# Editing an antibody Fv against TnpB

A phenylalanine on a helix sits at the heart of this site, with nonpolar residues to one side and acidic and amide side chains to the other. The target is the IS66 family insertion sequence element accessory protein TnpB from Planctomycetaceae, or possibly one domain of it.

Target sequence: MIGLSRAMRVFVCTVPTDMRRSFDGLFGMAEQLMKQDPLSGHLFVFRNRNRDRLKLMYWDKDGMAIWYKCRAKGGFQLTTDLHPSDEKQKSAEITIDELSLLLGGIDSLR

Starting Fv: VH: EVQLQQSGAELVKPGASVKLSCTASGFDITKHYTHWVKQRPEQGLEWIGRIFLMVRYTKYDPKFQGKATITADTSSNAAYLQLSSLTSEDTAVYFCAREDKGPLYWGQGTLVTVSS VL: DIVLTQSPASLAVSLGQRATISCRASESVYLNGNNLLHWYQQKPGQPPKLLIYRASNLESGIPTRFSGSGSRTDFTLTINPVEADDVATYYCQQALVWSYAFGGGTKLEIK

Modelled complex:
């Protein structure tokens, strides 16, 4: 289970992500597209174009971890969908509470 | 106790390649960024690139793509810098450095001299 | 890429006086609440040595006469009072993860 803390910041990549990307690919996206340090202790969220698959990449004590889920029904709904970034914004921050709702299948707009 | 020990000075001919080593003691090199930095005689510092071996991710300054190759080896707890197609412009001291929460902590440097 | 411009290129200061070295970045180096700008001291034949990290934090073992200030694009290293042991070249470094760069250096001499 992902350990979430109030000190952890959560960044969502607003560019649809190919779920075949693994550690090195997602590391590069966090750095180059999102302009964030993958080793910062923050959590990085990647979603595919169909919005039914989600990867979370984070530092987990002694290594990098990827949490990956394919949702059986519905998609992963993000608050960034209501206010989509234009072509210049490749990253958006969400709250820990928004992430918790997203992972539990609850609408993240709350 | 945390140290980076670099390989000894190299004298090489133009057109050759050289591979420099940087061995870590007191920490696991795969859990840190390891940087390489060039300093020509009487000149400033030039960032070459870095590696994070745990996920096999390297990043280079565009000026060094094609010139420099950064690798690392978990079993030897070491990082390496390979320089190809050497010219007189590659004559420099090459430093490796460990990044620890942002700033760099440096090895002693390796002098590479390219002379015909 | 972010360019760091240090001034002056060289500086001569009397013992006991204040030295001020400037570093200007072409773009902000502020990320997630931190200015990712570091200062190093380098003496001939030696590797650089960390003095100040994240703009204003003094590295352990560095004398309190060294201090850093500034934000986003404009940064200052101050040495007060200057001592003979401070003869060196000083470099600023920006450490944004997607781009690393060093300033051109400032050589400090005793007048």
């Amino acid at each position: 289970m992902i350990g979430l803390s109030r000190a952890m910041r959560v960044f969502v990549c607003t560019v649809p992500t190919d779920m075949r990307r693994s550690f090195d690919g997602l590391f590069g996206m966090a750095e180059q597209l999102m302009k964030q340090d993958p080793l910062s202790g923050h959590l990085f969220v990647f979603r595919n174009r169909n919005r039914d698959r989600l990867k979370l990449m984070y530092w987990d004590k002694d290594g990098m971890a990827i949490w990956y889920k394919c949702r059986a029904k519905g998609g992963f709904q993000l608050t960034t969908d209501l206010h989509p970034s234009d072509e210049k914004q490749k990253s958006a921050e969400i709250t820990i509470d928004e992430l918790s709702l997203l992972l539990g299948g609850i609408d993240s707009l709350r | 106790e945390v140290q980076l020990q670099q390989s000894g000075a190299e004298l090489v001919k133009p057109g050759a390649s050289v591979k420099l080593s940087c061995t870590a003691s007191g920490f696991d090199i795969t859990k840190h960024y390891t940087h390489w930095v060039k300093q020509r005689p009487e000149q400033g510092l030039e960032w070459i690139g870095r590696i994070f071996l745990m996920v096999r991710y390297t990043k280079y300054d565009p000026k060094f793509q094609g010139k420099a190759t950064i690798t690392a080896d978990t079993s030897s707890n070491a990082a390496y810098l390979q320089l190809s197609s050497l010219t007189s412009e590659d004559t420099a001291v090459y430093f490796c450095a460990r990044e620890d929460k942002g700033p760099l902590y440096w090895g002693q440097g390796t002098l590479v001299t390219v002379s015909s | 890429d972010i360019v760091l411009t240090q001034s002056p290129a060289s500086l001569a200061v009397s013992l006991g006086q204040r030295a001020t070295i400037s570093c200007r970045a072409s773009e902000s180096v502020y990320l997630n609440g931190n200015n990712l700008l570091h200062w190093y001291q380098q003496k001939p034949g030696q590797p650089p040595k960390l003095l100040i990290y994240r703009a204003s934090n003094l590295e352990s073992g560095i004398p309190t006469r060294f201090s850093g200030s500034g934000s986003r694009t404009d940064f200052t290293l101050t040495i007060n009072p200057v001592e003979a042991d401070d003869v060196a070249t000083y470099y600023c470094q920006q450490a944004l993860v997607w781009s690393y760069a060093f300033g051109g250096g400032t050589k400090l001499e005793i007048k």

All structures and binding outcomes here are computed predictions, not measurements. H: and L: mark the binder's heavy and light chains, each numbered sequentially, and unprefixed residues belong to the target. Each trial edits the parent sequence, meaning the best design so far.

At the start, the central Phe27 is surrounded by H:Tyr33 from CDR-H1 and by H:Phe52, H:Val55 and H:Tyr57 from CDR-H2. The light chain meets the target loop running from Lys35 to Asp37.

## Trial 1

The modeled complex suggests that H:Tyr57His + L:Leu31Tyr tightens binding. In CDR-L1, L:Leu31 only grazes Lys35 and Gln36, whereas tyrosine lies against Gln36 and Asp37 and hydrogen-bonds to Gln36 and the Asp37 backbone. H:His57 keeps the contact with Phe27 and the bond to Glu31, trading a bond to Gln32 for bonds to Asp24.

The fuller fit against the loop is a plausible cause, though neither edit is tested alone. Both are carried forward.

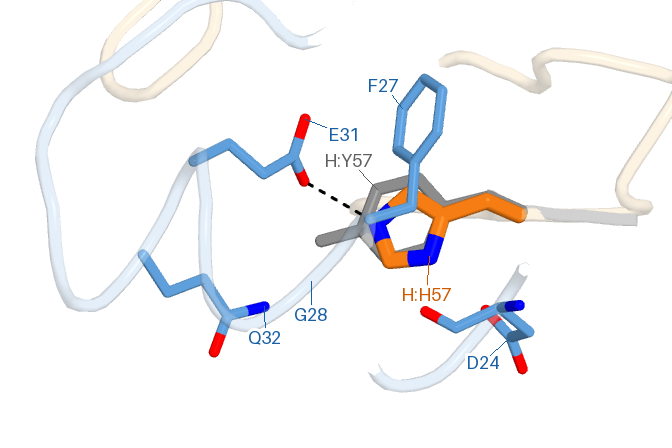
H:Tyr57His near Asp24, Phe27, Glu31 and Gln32, with the old side chain in gray, the new one in orange and target residues in blue. In every panel, a dashed line is a polar contact in that particular model; only those that persist from model to model count as bonds in the text.

## Trial 2

Versus the parent sequence, the H:Phe52Ser variant is probably a much weaker binder. The phenylalanine rests on Phe27, Leu39 and Trp59, while serine reaches only Phe27. A small polar side chain likely leaves this hydrophobic patch poorly covered. H:Phe52 stays.

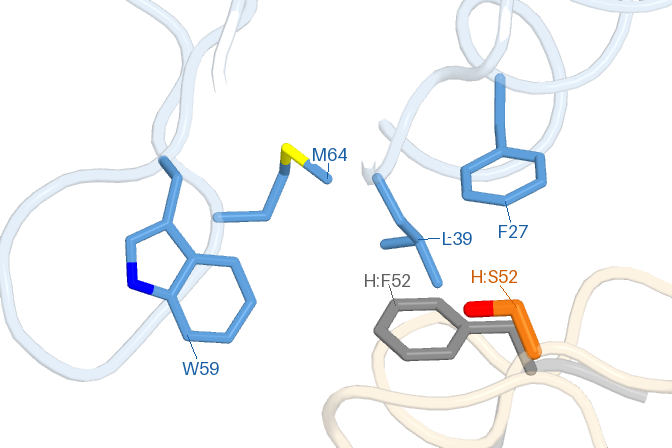
H:Phe52Ser beside Phe27, Leu39, Trp59 and Met64.

## Trial 3

Where H:Tyr33Arg is made, predicted affinity climbs. The tyrosine sits against Phe27 and Leu39. Arginine gives up Phe27, keeps Leu39 and forms salt bridges with Glu31 and Asp37. Its long, positively charged side chain appears well suited to a nonpolar spot flanked by acids. The edit joins the parent sequence.

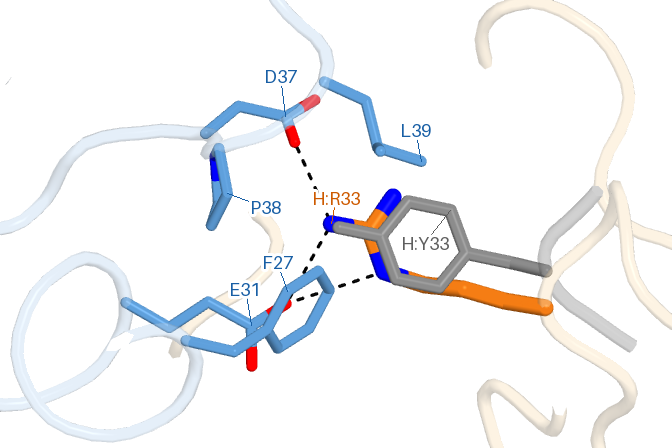
H:Tyr33Arg among Phe27, Glu31, Asp37 and Leu39.

## Trial 4

With H:Arg50Lys + H:Val55Tyr + L:Asn32Thr + L:Val97Arg installed, the binder is expected to prove far inferior. No reliable pose emerges, so the new contacts are unknown.

In the parent sequence, H:Arg50 pairs with Glu31, H:Val55 nestles against Phe23, Phe27 and Met64, L:Asn32 bonds to His42, and L:Val97 touches Glu31 and Asp37. Larger residues in place of the valines might crowd the interface, but no edit can be singled out. None is kept.

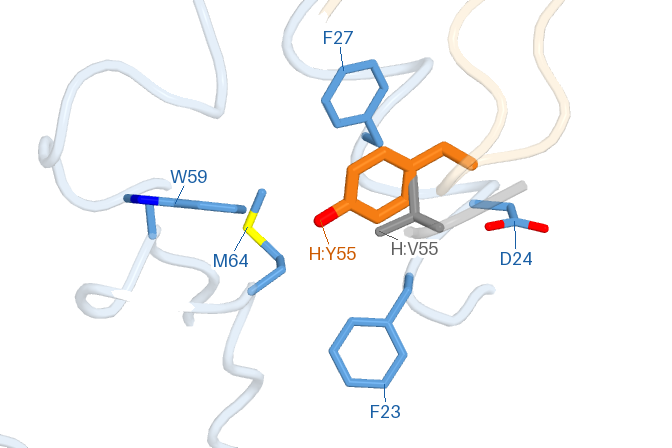
H:Val55Tyr with Phe23, Phe27, Trp59 and Met64.

## Trial 5

After L:Tyr31His + L:Asn32Lys, the computed affinity is lower. The smaller histidine bonds to the Lys35 backbone but loses tyrosine's hold on Gln36 and Asp37. The lysine drops asparagine's bond to His42 and settles against Phe11, near the positive charge of Arg9. Lost loop contact and repulsion may both contribute. The parent sequence stands.

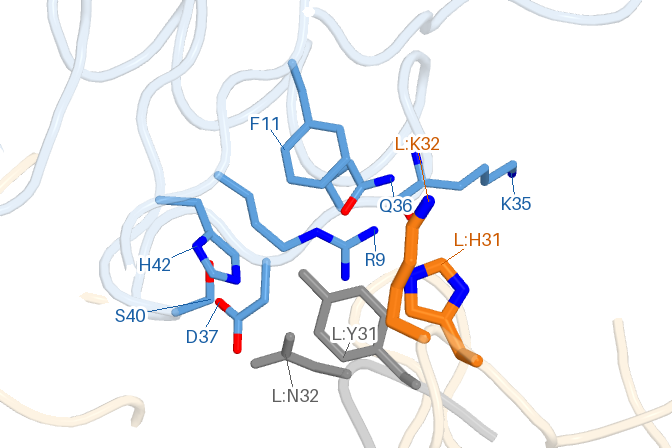
L:Tyr31His + L:Asn32Lys near Arg9, Phe11, Lys35, Gln36, Asp37 and His42.

## Trial 6

The predicted grip of the H:Arg33Tyr + H:Arg56Ser + H:His57Tyr + L:Trp98Thr variant loosens sharply. H:Tyr33 hydrogen-bonds to Asp37 but cannot replace the salt bridges. In CDR-L3, tryptophan spans Gln32, Lys35 and Gln36, while threonine reaches only Lys35.

H:Ser56 loses just a glancing contact with Asp24, and H:Tyr57 regains its bonds to Glu31 and Gln32. The losses at H:33 and L:98 therefore seem the likelier causes. The variant is set aside.

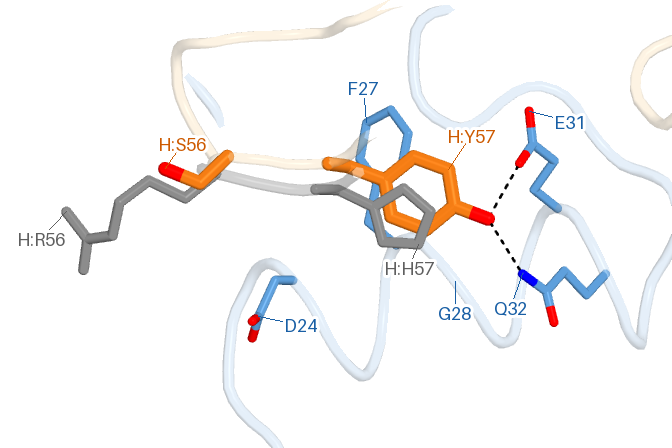
H:His57Tyr + H:Arg56Ser near Asp24, Phe27, Gly28, Glu31 and Gln32.

## Trial 7

The modeled complex suggests that H:Arg33Tyr + L:Tyr31Arg loosens binding. H:Tyr33 again exchanges the salt bridges for contact with Phe27 and a hydrogen bond to Asp37. L:Arg31 leaves Gln36 and Asp37, lying along Lys35 and bonding to the backbone of Met34 and Lys35. An arginine here does not take over the pairing with the acids. Neither edit is retained.

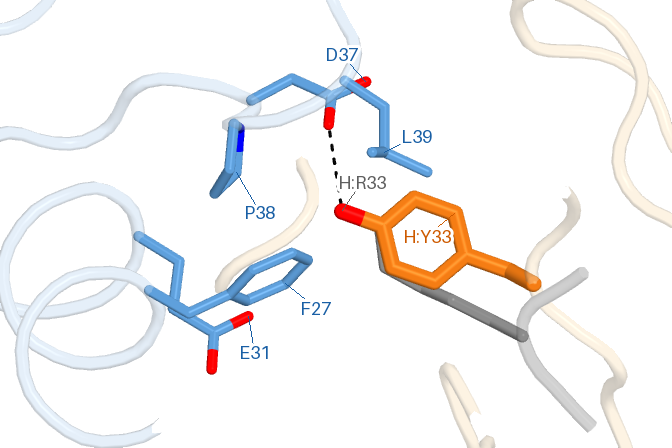
H:Arg33Tyr beside Phe27, Glu31, Asp37 and Leu39.

## Trial 8

Versus the parent sequence, the H:Arg33Leu + L:Tyr31Lys variant is probably a far weaker binder. Leucine keeps the Leu39 contact but offers no charge to Glu31 or Asp37. L:Lys31 bonds only to the Lys35 backbone, as histidine does there. Reaching that backbone seems a poor substitute for a ring lying across Gln36 and Asp37. Both edits are dropped.

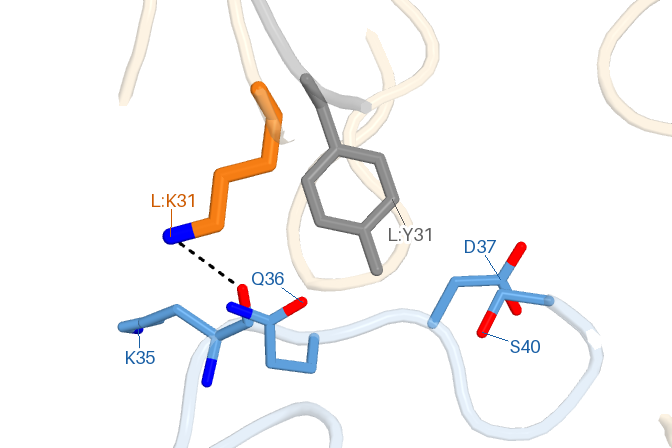
L:Tyr31Lys next to Lys35, Gln36, Asp37 and Ser40.

## Trial 9

Where H:Arg33Gly is made, modeled affinity slips. Glycine makes no lasting contact, so the salt bridges and the Leu39 contact disappear. This lone edit supports the value of the arginine, which stays. The drop is milder than in trial 8, hinting that the leucine or the accompanying L:31 edit carries an extra cost there.

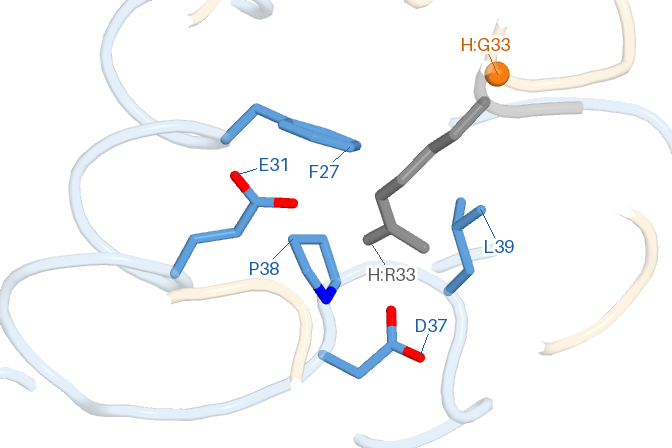
H:Arg33Gly with Glu31, Asp37 and Leu39.

## Trial 10

With H:Arg33Lys + H:Lys59Arg + L:Tyr31Leu + L:Val97Asp installed, the binder is predicted to be markedly inferior. H:Lys33 pairs with Glu31 but misses Asp37 and Leu39, perhaps because it lacks arginine's broad guanidinium group. H:Arg59 touches Gln32 without lysine's hydrogen bond, and L:Leu31 retains only contact with Gln36.

L:Asp97 loses valine's contacts with Glu31 and Asp37, plausibly because like charges repel. The individual costs cannot be separated, and the parent sequence is unchanged.

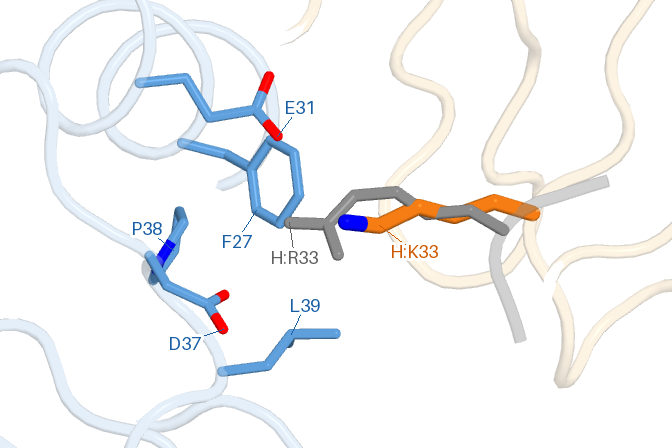
H:Arg33Lys among Phe27, Glu31, Asp37 and Leu39.

## Trial 11

After H:Arg33Gln + H:Met54Gly, the expected affinity is much lower. Neutral glutamine forms no salt bridges and merely brushes Leu39. Glycine removes the methionine that covers Trp59 and Gly63, and may also make CDR-H2 more flexible. The variant thus withdraws from both the acidic and the hydrophobic parts of the site, and it is not kept.

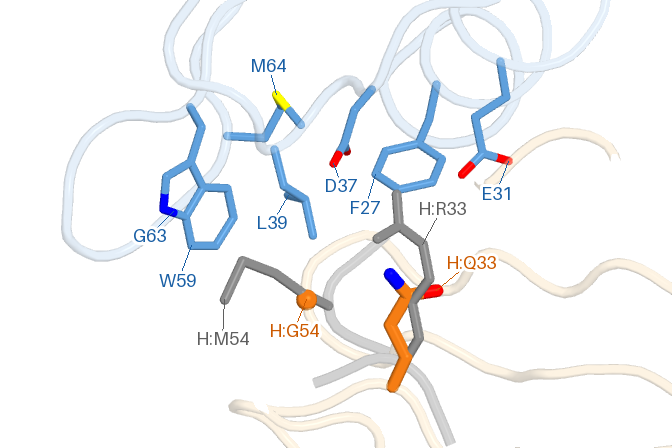
H:Arg33Gln + H:Met54Gly near Glu31, Asp37, Leu39, Trp59 and Gly63.

## Trial 12

The computed grip of the H:Arg33Leu + H:Phe52Tyr + H:Val55Arg + H:Arg56Lys variant loosens greatly. Its placement on the target is too uncertain for contacts to be read.

Leucine cannot keep the salt bridges. Tyrosine adds a hydroxyl where H:Phe52 meets Phe27 and Leu39, and arginine brings bulk and charge where H:Val55 meets Phe23, Phe27 and Met64. Any of these could hurt, while H:Arg56 has only slight contact with Asp24 to lose. The parent sequence remains.

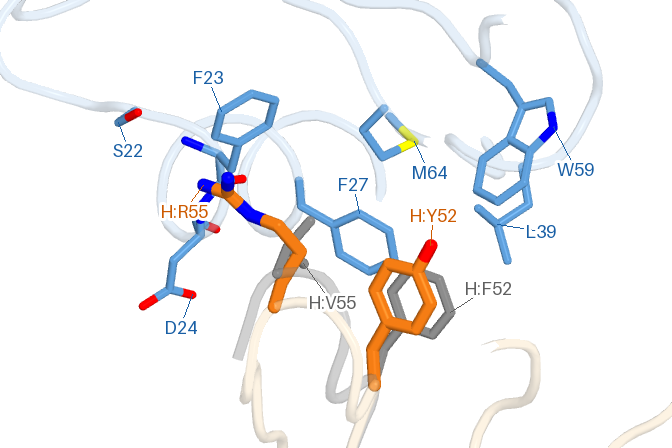
H:Val55Arg + H:Phe52Tyr, laid onto the earlier design's pose, near Phe23, Phe27, Leu39, Trp59 and Met64.

## Trial 13

The modeled complex suggests that L:Val97Asn + L:Trp98Gln loosens binding substantially. Asparagine leaves Glu31 and Asp37 and only skims Lys35. Glutamine keeps Gln32 but loses tryptophan's reach to Lys35 and Gln36. Contacts from H:Lys59 to Gln32 and from L:Tyr31 to Asp37 also thin out.

Although this surface is polar, it appears to favor the shape of valine and tryptophan over amides. Both original residues stay.

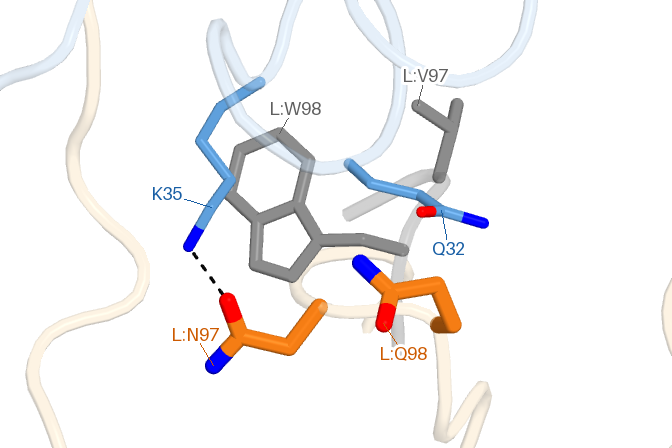
L:Trp98Gln + L:Val97Asn beside Gln32 and Lys35, with the old binder laid onto the new pose.

## Trial 14

Versus the parent sequence, the H:Arg50Lys + H:His57Tyr + H:Lys59Tyr + L:Ala95Gly variant is probably the stronger binder. H:Lys50 preserves the salt bridge to Glu31. H:Tyr57 stays on Phe27 and Gly28 but lacks histidine's contact with Asp24, and H:Tyr59 lies against Gln32 without lysine's hydrogen bond. Neither residue at L:95 engages the target steadily.

These contacts do not explain the gain. The result does show that H:Lys50 and H:Tyr57, present in the losing trials 4 and 6 respectively, are acceptable in this setting. All four edits are carried forward.

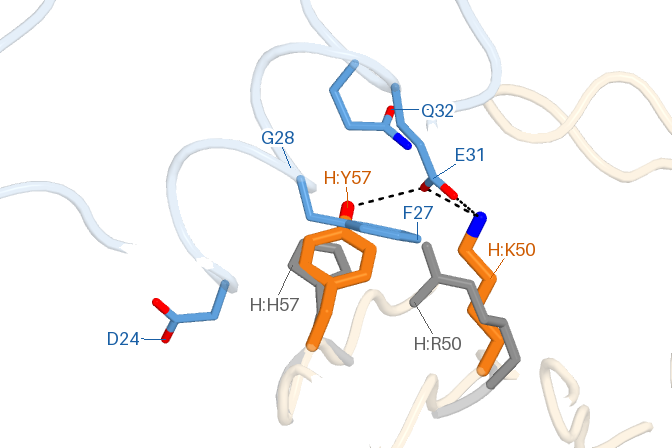
H:His57Tyr + H:Arg50Lys near Asp24, Phe27, Gly28, Glu31 and Gln32.

## Trial 15

Where H:Tyr57Phe + H:Tyr59His is made, predicted affinity is about preserved. Phenylalanine keeps Phe27 and Gly28 and also touches Glu31. Histidine stays against Gln32 and adds a hydrogen bond to it. Both positions seem to accept different rings, though offsetting effects are possible. The parent sequence is retained.

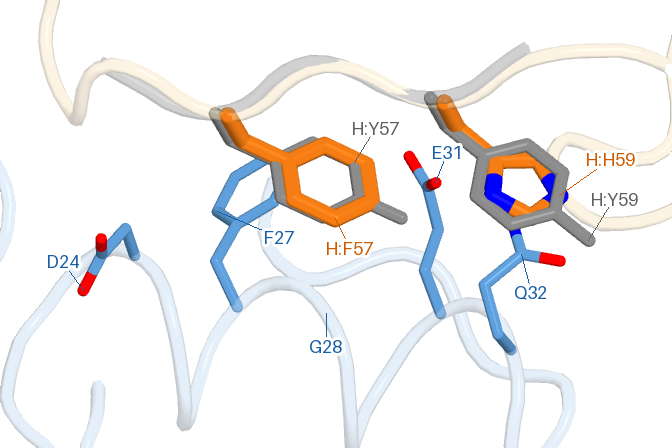
H:Tyr57Phe + H:Tyr59His with Phe27, Gly28, Glu31 and Gln32.

## What this target wants

The best design comes from trial 14. It is predicted to bind far better than the start, with a confidently modeled interface. Its net edits are H:Tyr33Arg + H:Arg50Lys + H:Lys59Tyr + L:Leu31Tyr + L:Ala95Gly.

Final Fv: VH: EVQLQQSGAELVKPGASVKLSCTASGFDITKHRTHWVKQRPEQGLEWIGKIFLMVRYTYYDPKFQGKATITADTSSNAAYLQLSSLTSEDTAVYFCAREDKGPLYWGQGTLVTVSS VL: DIVLTQSPASLAVSLGQRATISCRASESVYYNGNNLLHWYQQKPGQPPKLLIYRASNLESGIPTRFSGSGSRTDFTLTINPVEADDVATYYCQQGLVWSYAFGGGTKLEIK

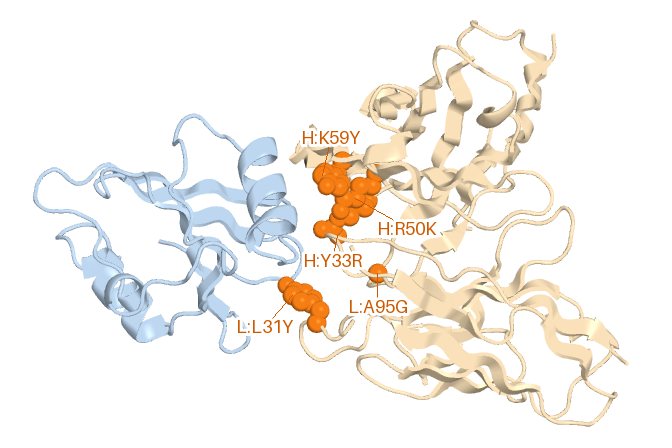
The whole final complex, with the target in pale blue, the binder in pale orange and side chains that differ from the start as orange spheres.

The predictions favor arginine at H:33, bridging Glu31 and Asp37, and a large hydrophobic ring at H:52, against Phe27 and Leu39. Single edits support both choices.

The remaining preferences rest on combined edits. H:Met54 and H:Val55 extend the nonpolar cover over Trp59, Phe23 and Met64. L:Tyr31, L:Val97 and L:Trp98 fit against the stretch from Glu31 to Asp37, and neutral L:Asn32 bonds to His42. There is more latitude at H:50, where either arginine or lysine pairs with Glu31, and at H:57 and H:59, which accept several aromatic side chains.

The predictions argue against replacing H:Arg33, shrinking H:52, H:54 or L:98, and putting bulky residues at H:55. They also disfavor designs that place a positive charge at L:32 near Arg9, or a negative one at L:97 near Glu31 and Asp37.